The target is a DUF4298 domain-containing protein from Enterococcus.

Target sequence: MEDYRHIVEQEKTLNAYEVKLKELSQLLDFFEENRPGFQALMDYYTSEQRMHDLEDDHSGRLPEGLHRGVLSEDLIYNCYSDYREQSIRMLEIATHFFKEV

Starting minibinder: MEELYRALKSWPPTTPDGETVSRFNVYRIGRTLERLRAARAAGDAAEVARLAKKLREKARQWLRVARRDGIFGDEPEDVDELLRRPQ

Computed backbone of the complex, before any changes:
């Protein structure tokens, strides 16, 4: 039994990677499937429609319960910036994988 | 502040990714500048100071990203160097 701890440790690593790769696959499916929705959010960010919606918000015309994070100063930009940073990170991780494994 | 905005707007990126991130940063800095102009017209000195600080911070953050990622190829070290460049 004590001679087999190396198997236990390798099994833990295998199982951790199996779980994380399944989670990663599901996340990648989301980004792949929702590219048009993200582009629409980006188009909205600099649109004339958003300028009008900002005016309506400032004038108190928006329903009180309406979630309006898309009208904040920077939430749309922060989403774009984070996605851009994560995309760079994914490229770096992939590069390391092919160089070392 | 007008000079900063003009300088950032005239700074051409060399890649498609650089074009998008530059366009969005020019846009968001321009929005802050519009608010600064309105505050100045209203005589709200405190808001002018707040927005000027915010505008300069956004420019500094943008320059940091541009230098890290090599978006333009000859990135200035800071905002002051950017302002000294021909437009």
């Amino acid at each position: 039994m004590e001679d087999y701890r190396h198997i236990v440790e390798q099994e833990k690593t295998l199982n951790a990677y199996e779980v994380k790769l399944k989670e990663l696959s599901q996340l990648l499916d989301f980004f792949e499937e929702n590219r048009p929705g993200f582009q629409a959010l980006m188009d909205y960010y600099t649109s004339e429609q958003r300028m009008h919606d900002l005016e309506d918000d400032h004038s108190g015309r928006l329903p009180e319960g309406l979630h309006r994070g898309v009208l904040s100063e920077d939430l749309i930009y922060n989403c774009y910036s984070d996605y851009r940073e994560q995309s760079i990170r994914m490229l770096e991780i992939a590069t390391h994988f092919f160089k070392e494994v | 502040m007008e000079e900063l905005y003009r300088a950032l707007k005239s700074w051409p990126p060399t890649t498609p990714d650089g074009e998008t991130v530059s366009r969005f940063n020019v846009y968001r800095i321009g929005r802050t500048l519009e608010r600064l102009r309105a505050a100045r017209a209203a005589g709200d000195a405190a808001e002018v100071a707040r927005l000027a600080k915010k505008l300069r911070e956004k420019a500094r953050q943008w320059l940091r990203v541009a230098r890290r990622d090599g978006i333009f190829g000859d990135e200035p070290e800071d905002v002051d160097e950017l302002l000294r460049r021909p437009q």

Every structure and every effect on binding described here is a computed estimate, not a measurement.

The first variant is Lys54→Glu + Asp69→Ser. In the starting binder, Lys54 forms a salt bridge with the target's Glu73, and Asp69 forms one with its Arg84. Bearing these swaps, the binder is predicted to bind less strongly, so the starting design remains the parent sequence. Glu54 sits near the target's acidic Glu73 and Asp74, Ser69 offers Arg84 only a hydrogen bond, and the binder's Val21 loses its contacts with target Tyr80. Repulsion and lost charge pairing are both plausible causes.

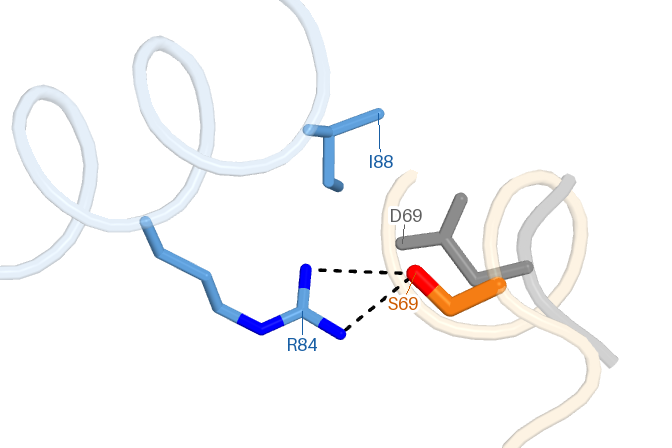
Asp69→Ser beside target Arg84 and Ile88, with the old side chain gray, the new one orange and target residues blue. Each close-up shows one of several predicted models, with close polar atoms joined by dashes; only those that persist from model to model count as bonds in the text.

Lys54→Arg changes the same partner of target Glu73 while keeping its positive charge. As far as predicted binding goes, the swap is neutral, and it is not kept. Arginine holds Glu73 and also reaches Asp74, which suggests that either basic side chain satisfies this acidic loop.

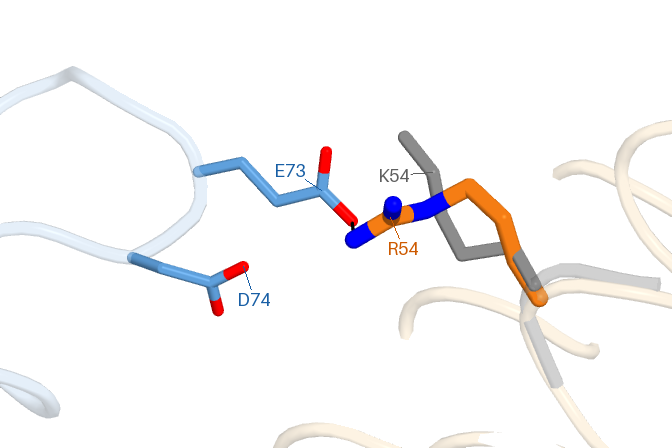
Lys54→Arg with target Glu73 and Asp74.

Asp17→Glu + Asp69→Lys alters two binder residues that both pair with target Arg84. The model marks this variant as probably a worse binder, and it is set aside. Glu17 keeps its bridge, but Lys69 merely rests against target Ile88. The binder's Tyr27 gains a hydrogen bond to target Arg50, while Val21 lets go of Tyr80. Charge reversal beside Arg84 is the likelier cause, though neither swap is tested alone.

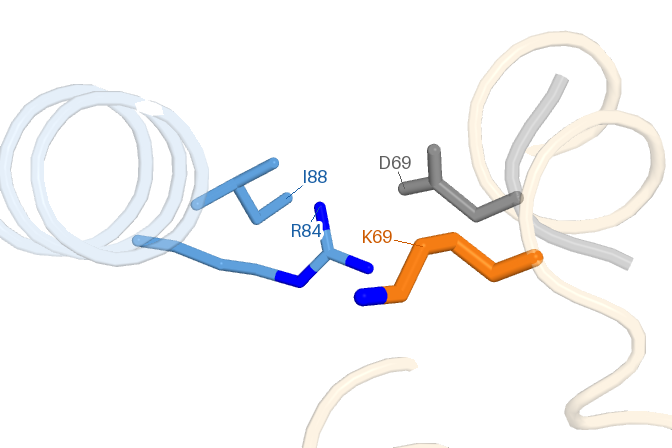
Asp69→Lys with target Arg84 and Ile88.

Arg68→Tyr replaces a binder residue that bridges to target Glu85 while lying near the like-charged Arg84. Predicted binding after the swap is weaker, and the parent sequence stands. Tyrosine finds no lasting contact, so the bridge seems to be worth more than relief from the neighboring positive charge.

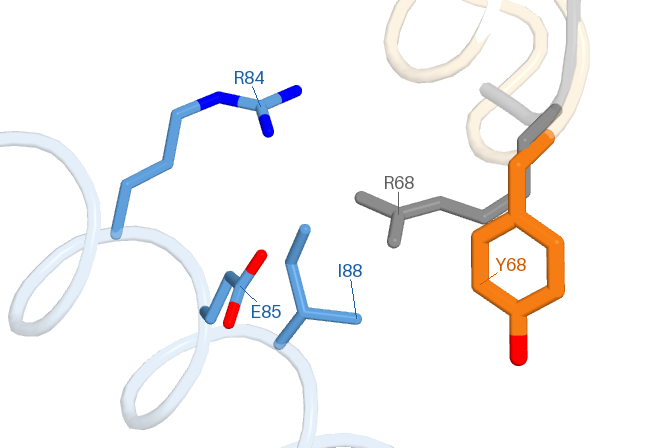
Arg68→Tyr with target Arg84, Glu85 and Ile88.

Asp69→Glu lengthens the binder's acid facing target Arg84 by a methylene group. Computed binding strength seems lower than for the parent sequence, which is retained. The bridge survives, but the carboxylate now comes close to target Glu85. Aspartate may be just long enough to meet the arginine without approaching that acid.

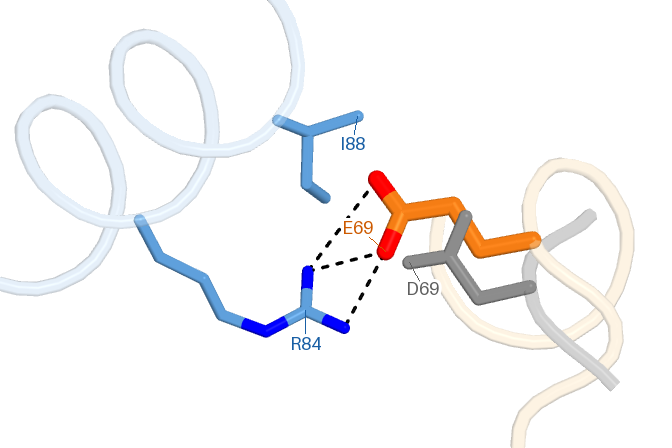
Asp69→Glu with target Arg84 and Ile88.

Lys54→Arg + Val65→Thr changes the binder's link to target Glu73 and a valine that only grazes target Arg84. Bearing both swaps, the binder is expected to bind with about unchanged strength, and neither is adopted. Arg54 pairs with Glu73, and Thr65 stays as marginal as the valine. The binder's Val21 no longer leans on target Tyr80, apparently at little cost.

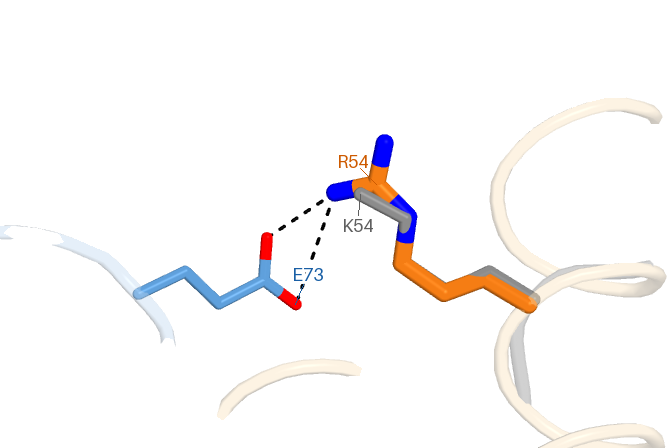
Lys54→Arg with target Glu73.

Phe24→Tyr adds a hydroxyl to a ring on the binder's second helix that nestles among target Met42, Tyr45, Thr46, Tyr77 and Tyr80. For predicted binding the swap is neutral, and the parent sequence is unchanged. Tyrosine touches the same residues, and its hydroxyl seems to find nothing useful to do.

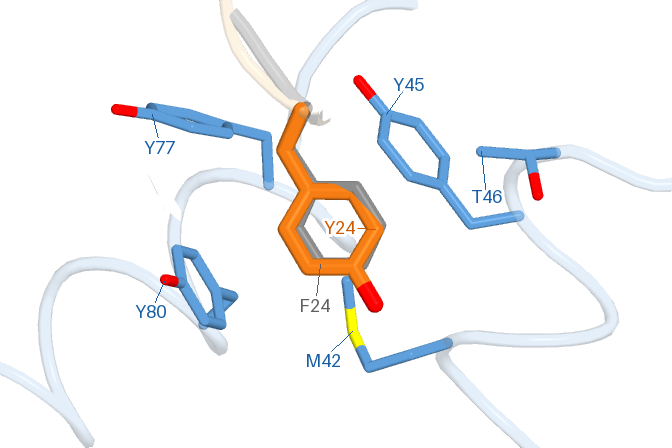
Phe24→Tyr among target Met42, Tyr45, Thr46, Tyr77 and Tyr80.

Phe24→Tyr + Arg28→Tyr repeats that swap and also replaces a binder arginine that pairs with target Asp74 and lies against Tyr77. The prediction is of a much worse binder, and the variant is dropped. The model cannot place it reliably on the target, so its contacts are unknown. Since Tyr24 alone is tolerated, suspicion falls on position 28, where tyrosine cannot supply the charge.

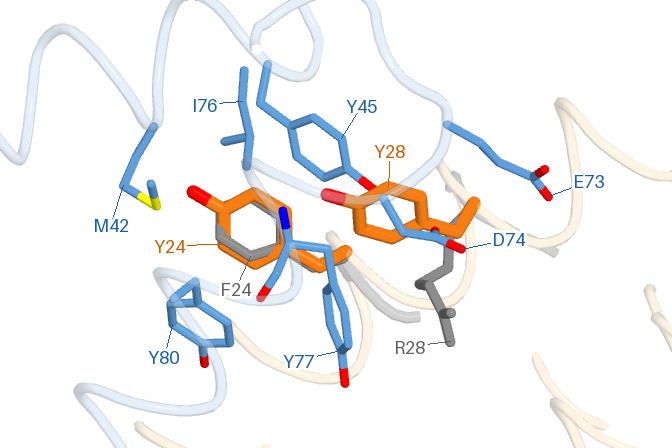
Phe24→Tyr + Arg28→Tyr laid onto the parent's pose, near target Met42, Tyr45, Glu73, Asp74, Ile76, Tyr77 and Tyr80.

Phe24→Leu + Trp62→Phe shrinks both the ring in the target's tyrosine-rich patch and a binder tryptophan that has no stable target contact. Predicted binding after these swaps is much stronger, and the variant becomes the parent sequence. Leu24 touches less of the target, mainly Tyr80, while Phe62 still makes no stable contact and Val21 loses its packing against Tyr80. These contacts do not explain the gain. The binder's helices may settle better with smaller side chains, but neither swap can be credited separately.

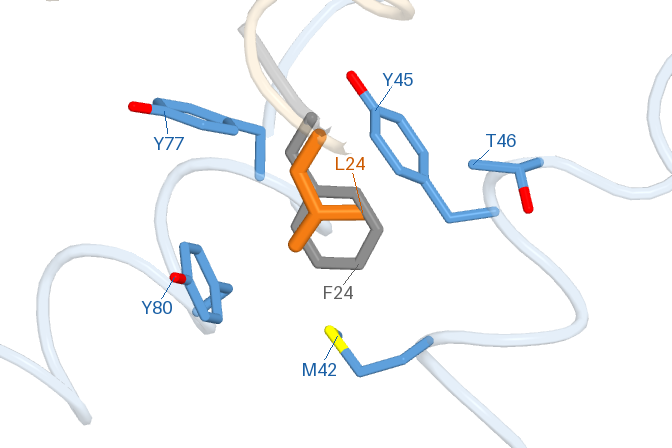
Phe24→Leu with target Met42, Tyr45, Thr46, Tyr77 and Tyr80.

Arg68→Lys keeps a positive charge on the binder residue that pairs with target Glu85 near Arg84. Its computed binding strength seems lower than that of the new parent sequence, so arginine stays. Lysine preserves the bridge and avoids Arg84, which leaves the loss unexplained by the contacts. Arginine's broad guanidinium group may simply grip the carboxylate better.

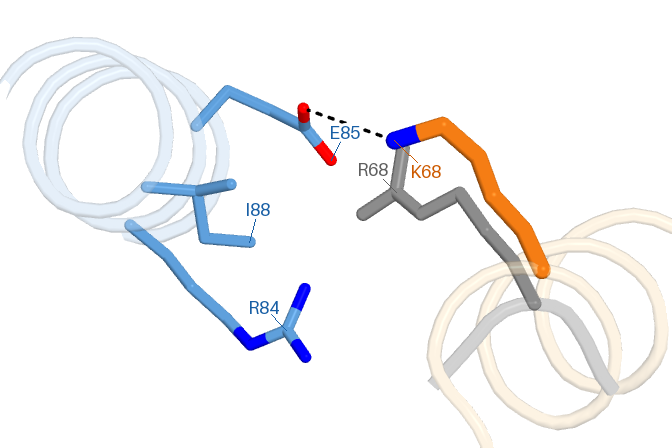
Arg68→Lys with target Arg84, Glu85 and Ile88.

Thr20→Trp enlarges a binder residue that rests against target Tyr80. With this substitution, the binder is predicted to bind less strongly, and the swap is discarded. Tryptophan reaches target Gln39 and Met42 as well as Tyr80, and the binder's Arg23 gains a hydrogen bond to Thr46. However, a bridge that the parent makes from Lys58 to target Asp74 disappears. The bulky ring may nudge the binder out of its preferred seat.

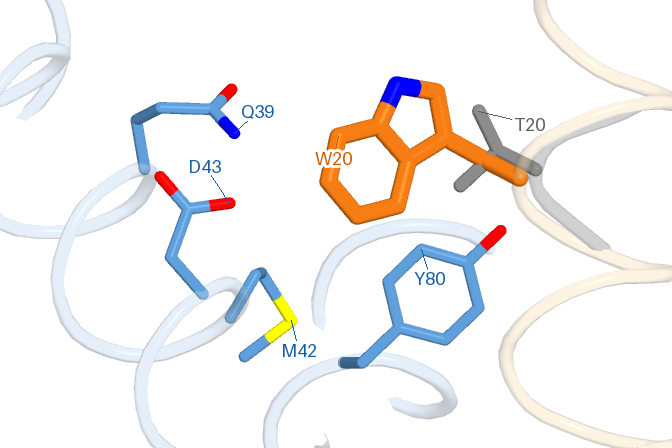
Thr20→Trp with target Gln39, Met42, Asp43 and Tyr80.

Arg35→Gln + Arg68→Val replaces binder arginines that bridge to target Glu73 and Glu85, respectively. As far as modelled binding goes, the pair is strongly detrimental and is not kept. Neither new residue holds on to the target. Losing charge pairs at both ends of the site probably accounts for this, although the share due to position 35 is unknown.

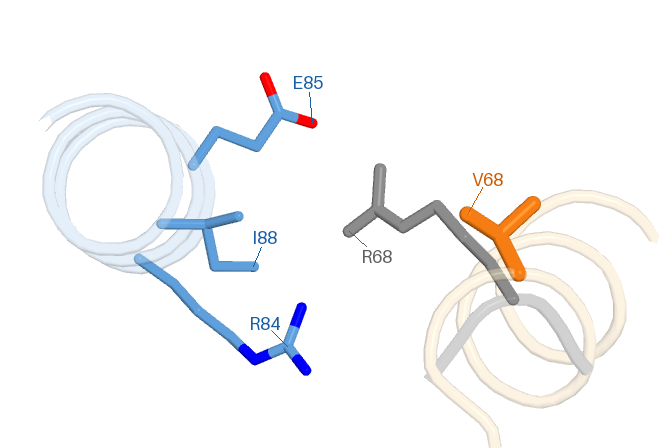
Arg68→Val with target Arg84, Glu85 and Ile88.

Arg23→Gln + Arg28→Phe changes a binder residue that just brushes target Thr46, along with the arginine that engages Asp74 and Tyr77. The model rates this as probably a far worse binder, and the parent sequence stands. No trustworthy bound arrangement emerges. The echo of the Tyr28 variant suggests that an aromatic ring cannot stand in for Arg28, though the swap at 23 may contribute.

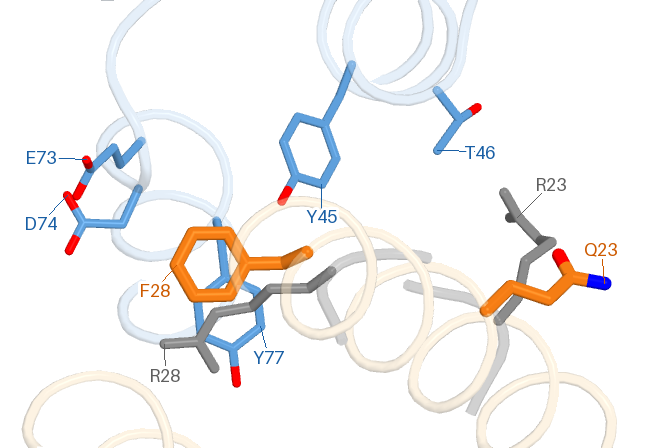
Arg23→Gln + Arg28→Phe near target Tyr45, Thr46, Glu73, Asp74 and Tyr77.

Asp69→Ile puts a branched hydrocarbon in place of the binder's aspartate opposite target Arg84. Binding after this swap is predicted to be much weaker, so aspartate stays. Isoleucine lies against Arg84 without balancing its charge, and the backbone hydrogen bond from the binder's Val21 to target Tyr80 is lost. Together with the other swaps at 69, this points to a need for both negative charge and short reach.

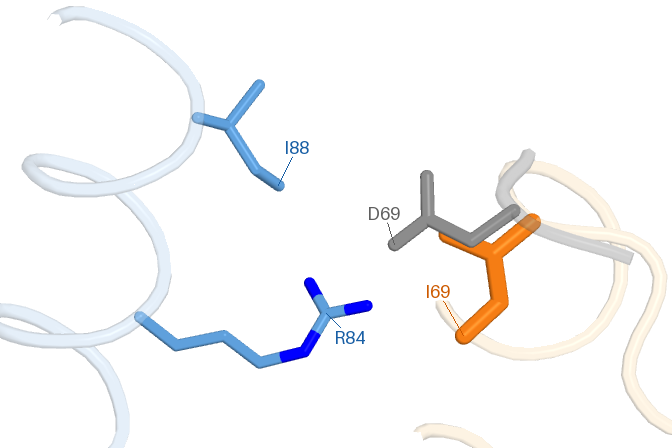
Asp69→Ile with target Arg84 and Ile88.

Arg31→Phe replaces a binder arginine that lies against target Met51 without forming a salt bridge. Expected binding strength falls far below that of the parent sequence, and the swap is rejected. Phenylalanine touches target Met51 and Leu54, and the binder's Thr32 gains a hydrogen bond to Glu73, so the contacts give no clear reason. A rigid ring may fit less well than a flexible chain, or the positive charge may matter near this acidic target.

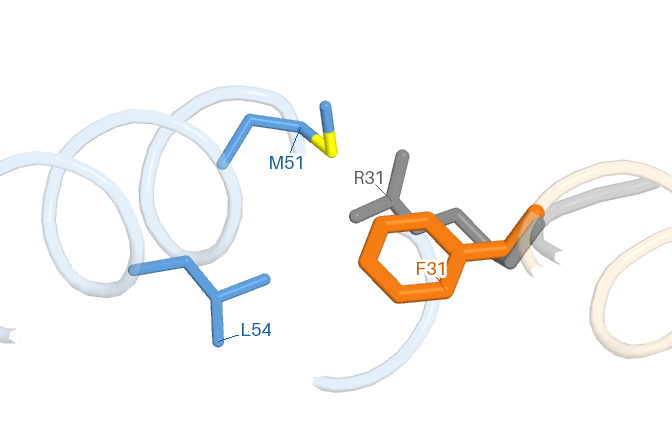
Arg31→Phe with target Met51 and Leu54.

Arg85→Glu reverses a charge in the binder's C-terminal loop, where the arginine has no persistent target contact. Bearing this swap, the binder is predicted to bind more strongly, and the change is kept. The glutamate makes no lasting contact either, and the bridge from the binder's Lys58 to target Asp74 is lost. The benefit is presumably indirect, perhaps through charge balance within the binder.

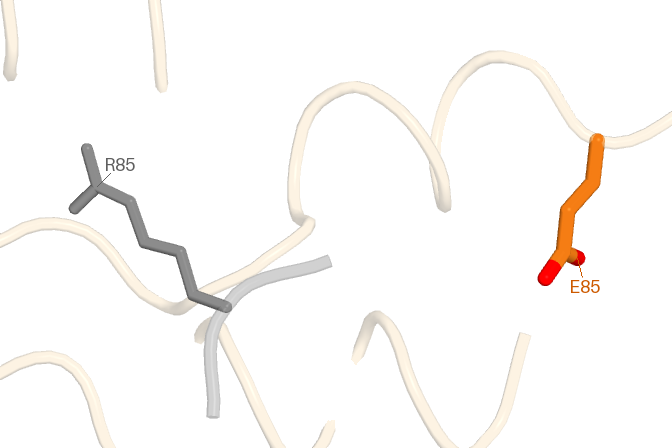
The binder's Arg85→Glu, with the old binder laid onto the new pose and no target residue near enough to be drawn.

The best design overall carries Phe24→Leu + Trp62→Phe + Arg85→Glu. It is predicted to bind much more strongly than the starting binder, with a confidently modelled interface in which Leu24 meets target Tyr45 and Tyr80.

Final sequence: MEELYRALKSWPPTTPDGETVSRLNVYRIGRTLERLRAARAAGDAAEVARLAKKLREKARQFLRVARRDGIFGDEPEDVDELLREPQ

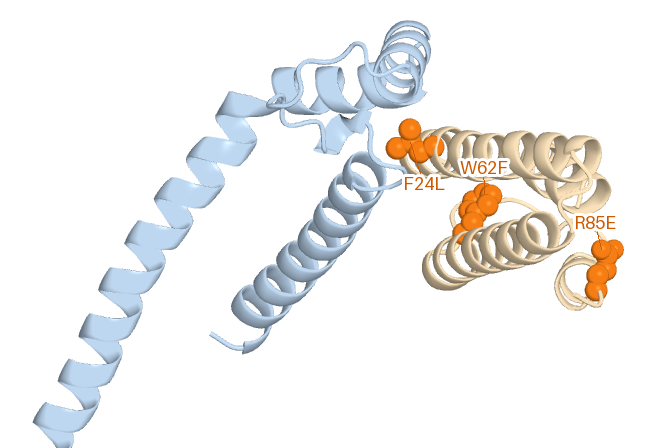
The whole final complex, with the target pale blue, the binder pale orange and the side chains that differ from the start as orange spheres.

The predictions favor a binder whose second helix lies across the target's tyrosines, flanked by matched charges. In the center, the binder's Thr20, Val21 and Leu24 meet Tyr80, Asn25 hydrogen-bonds to Tyr77, and Tyr27 to the backbone of Tyr45. Modest side chains seem to suit positions 20 and 24, although leucine at 24 is tested only alongside phenylalanine at 62.

The target's Glu73 and Asp74 call for positive partners, supplied by the binder's Arg28, Arg35, Lys58 and either lysine or arginine at 54. At the other end, target Arg84 pairs with the binder's Asp17 and Asp69, the latter best kept short and acidic, while target Glu85 is best served by arginine at 68. The models disfavor removing or reversing these charges, and placing aromatic rings at 20, 28, 31 or 68, even where a ring adds contacts. Positions off the interface also deserve attention, as the predicted gain from glutamate at binder position 85 shows.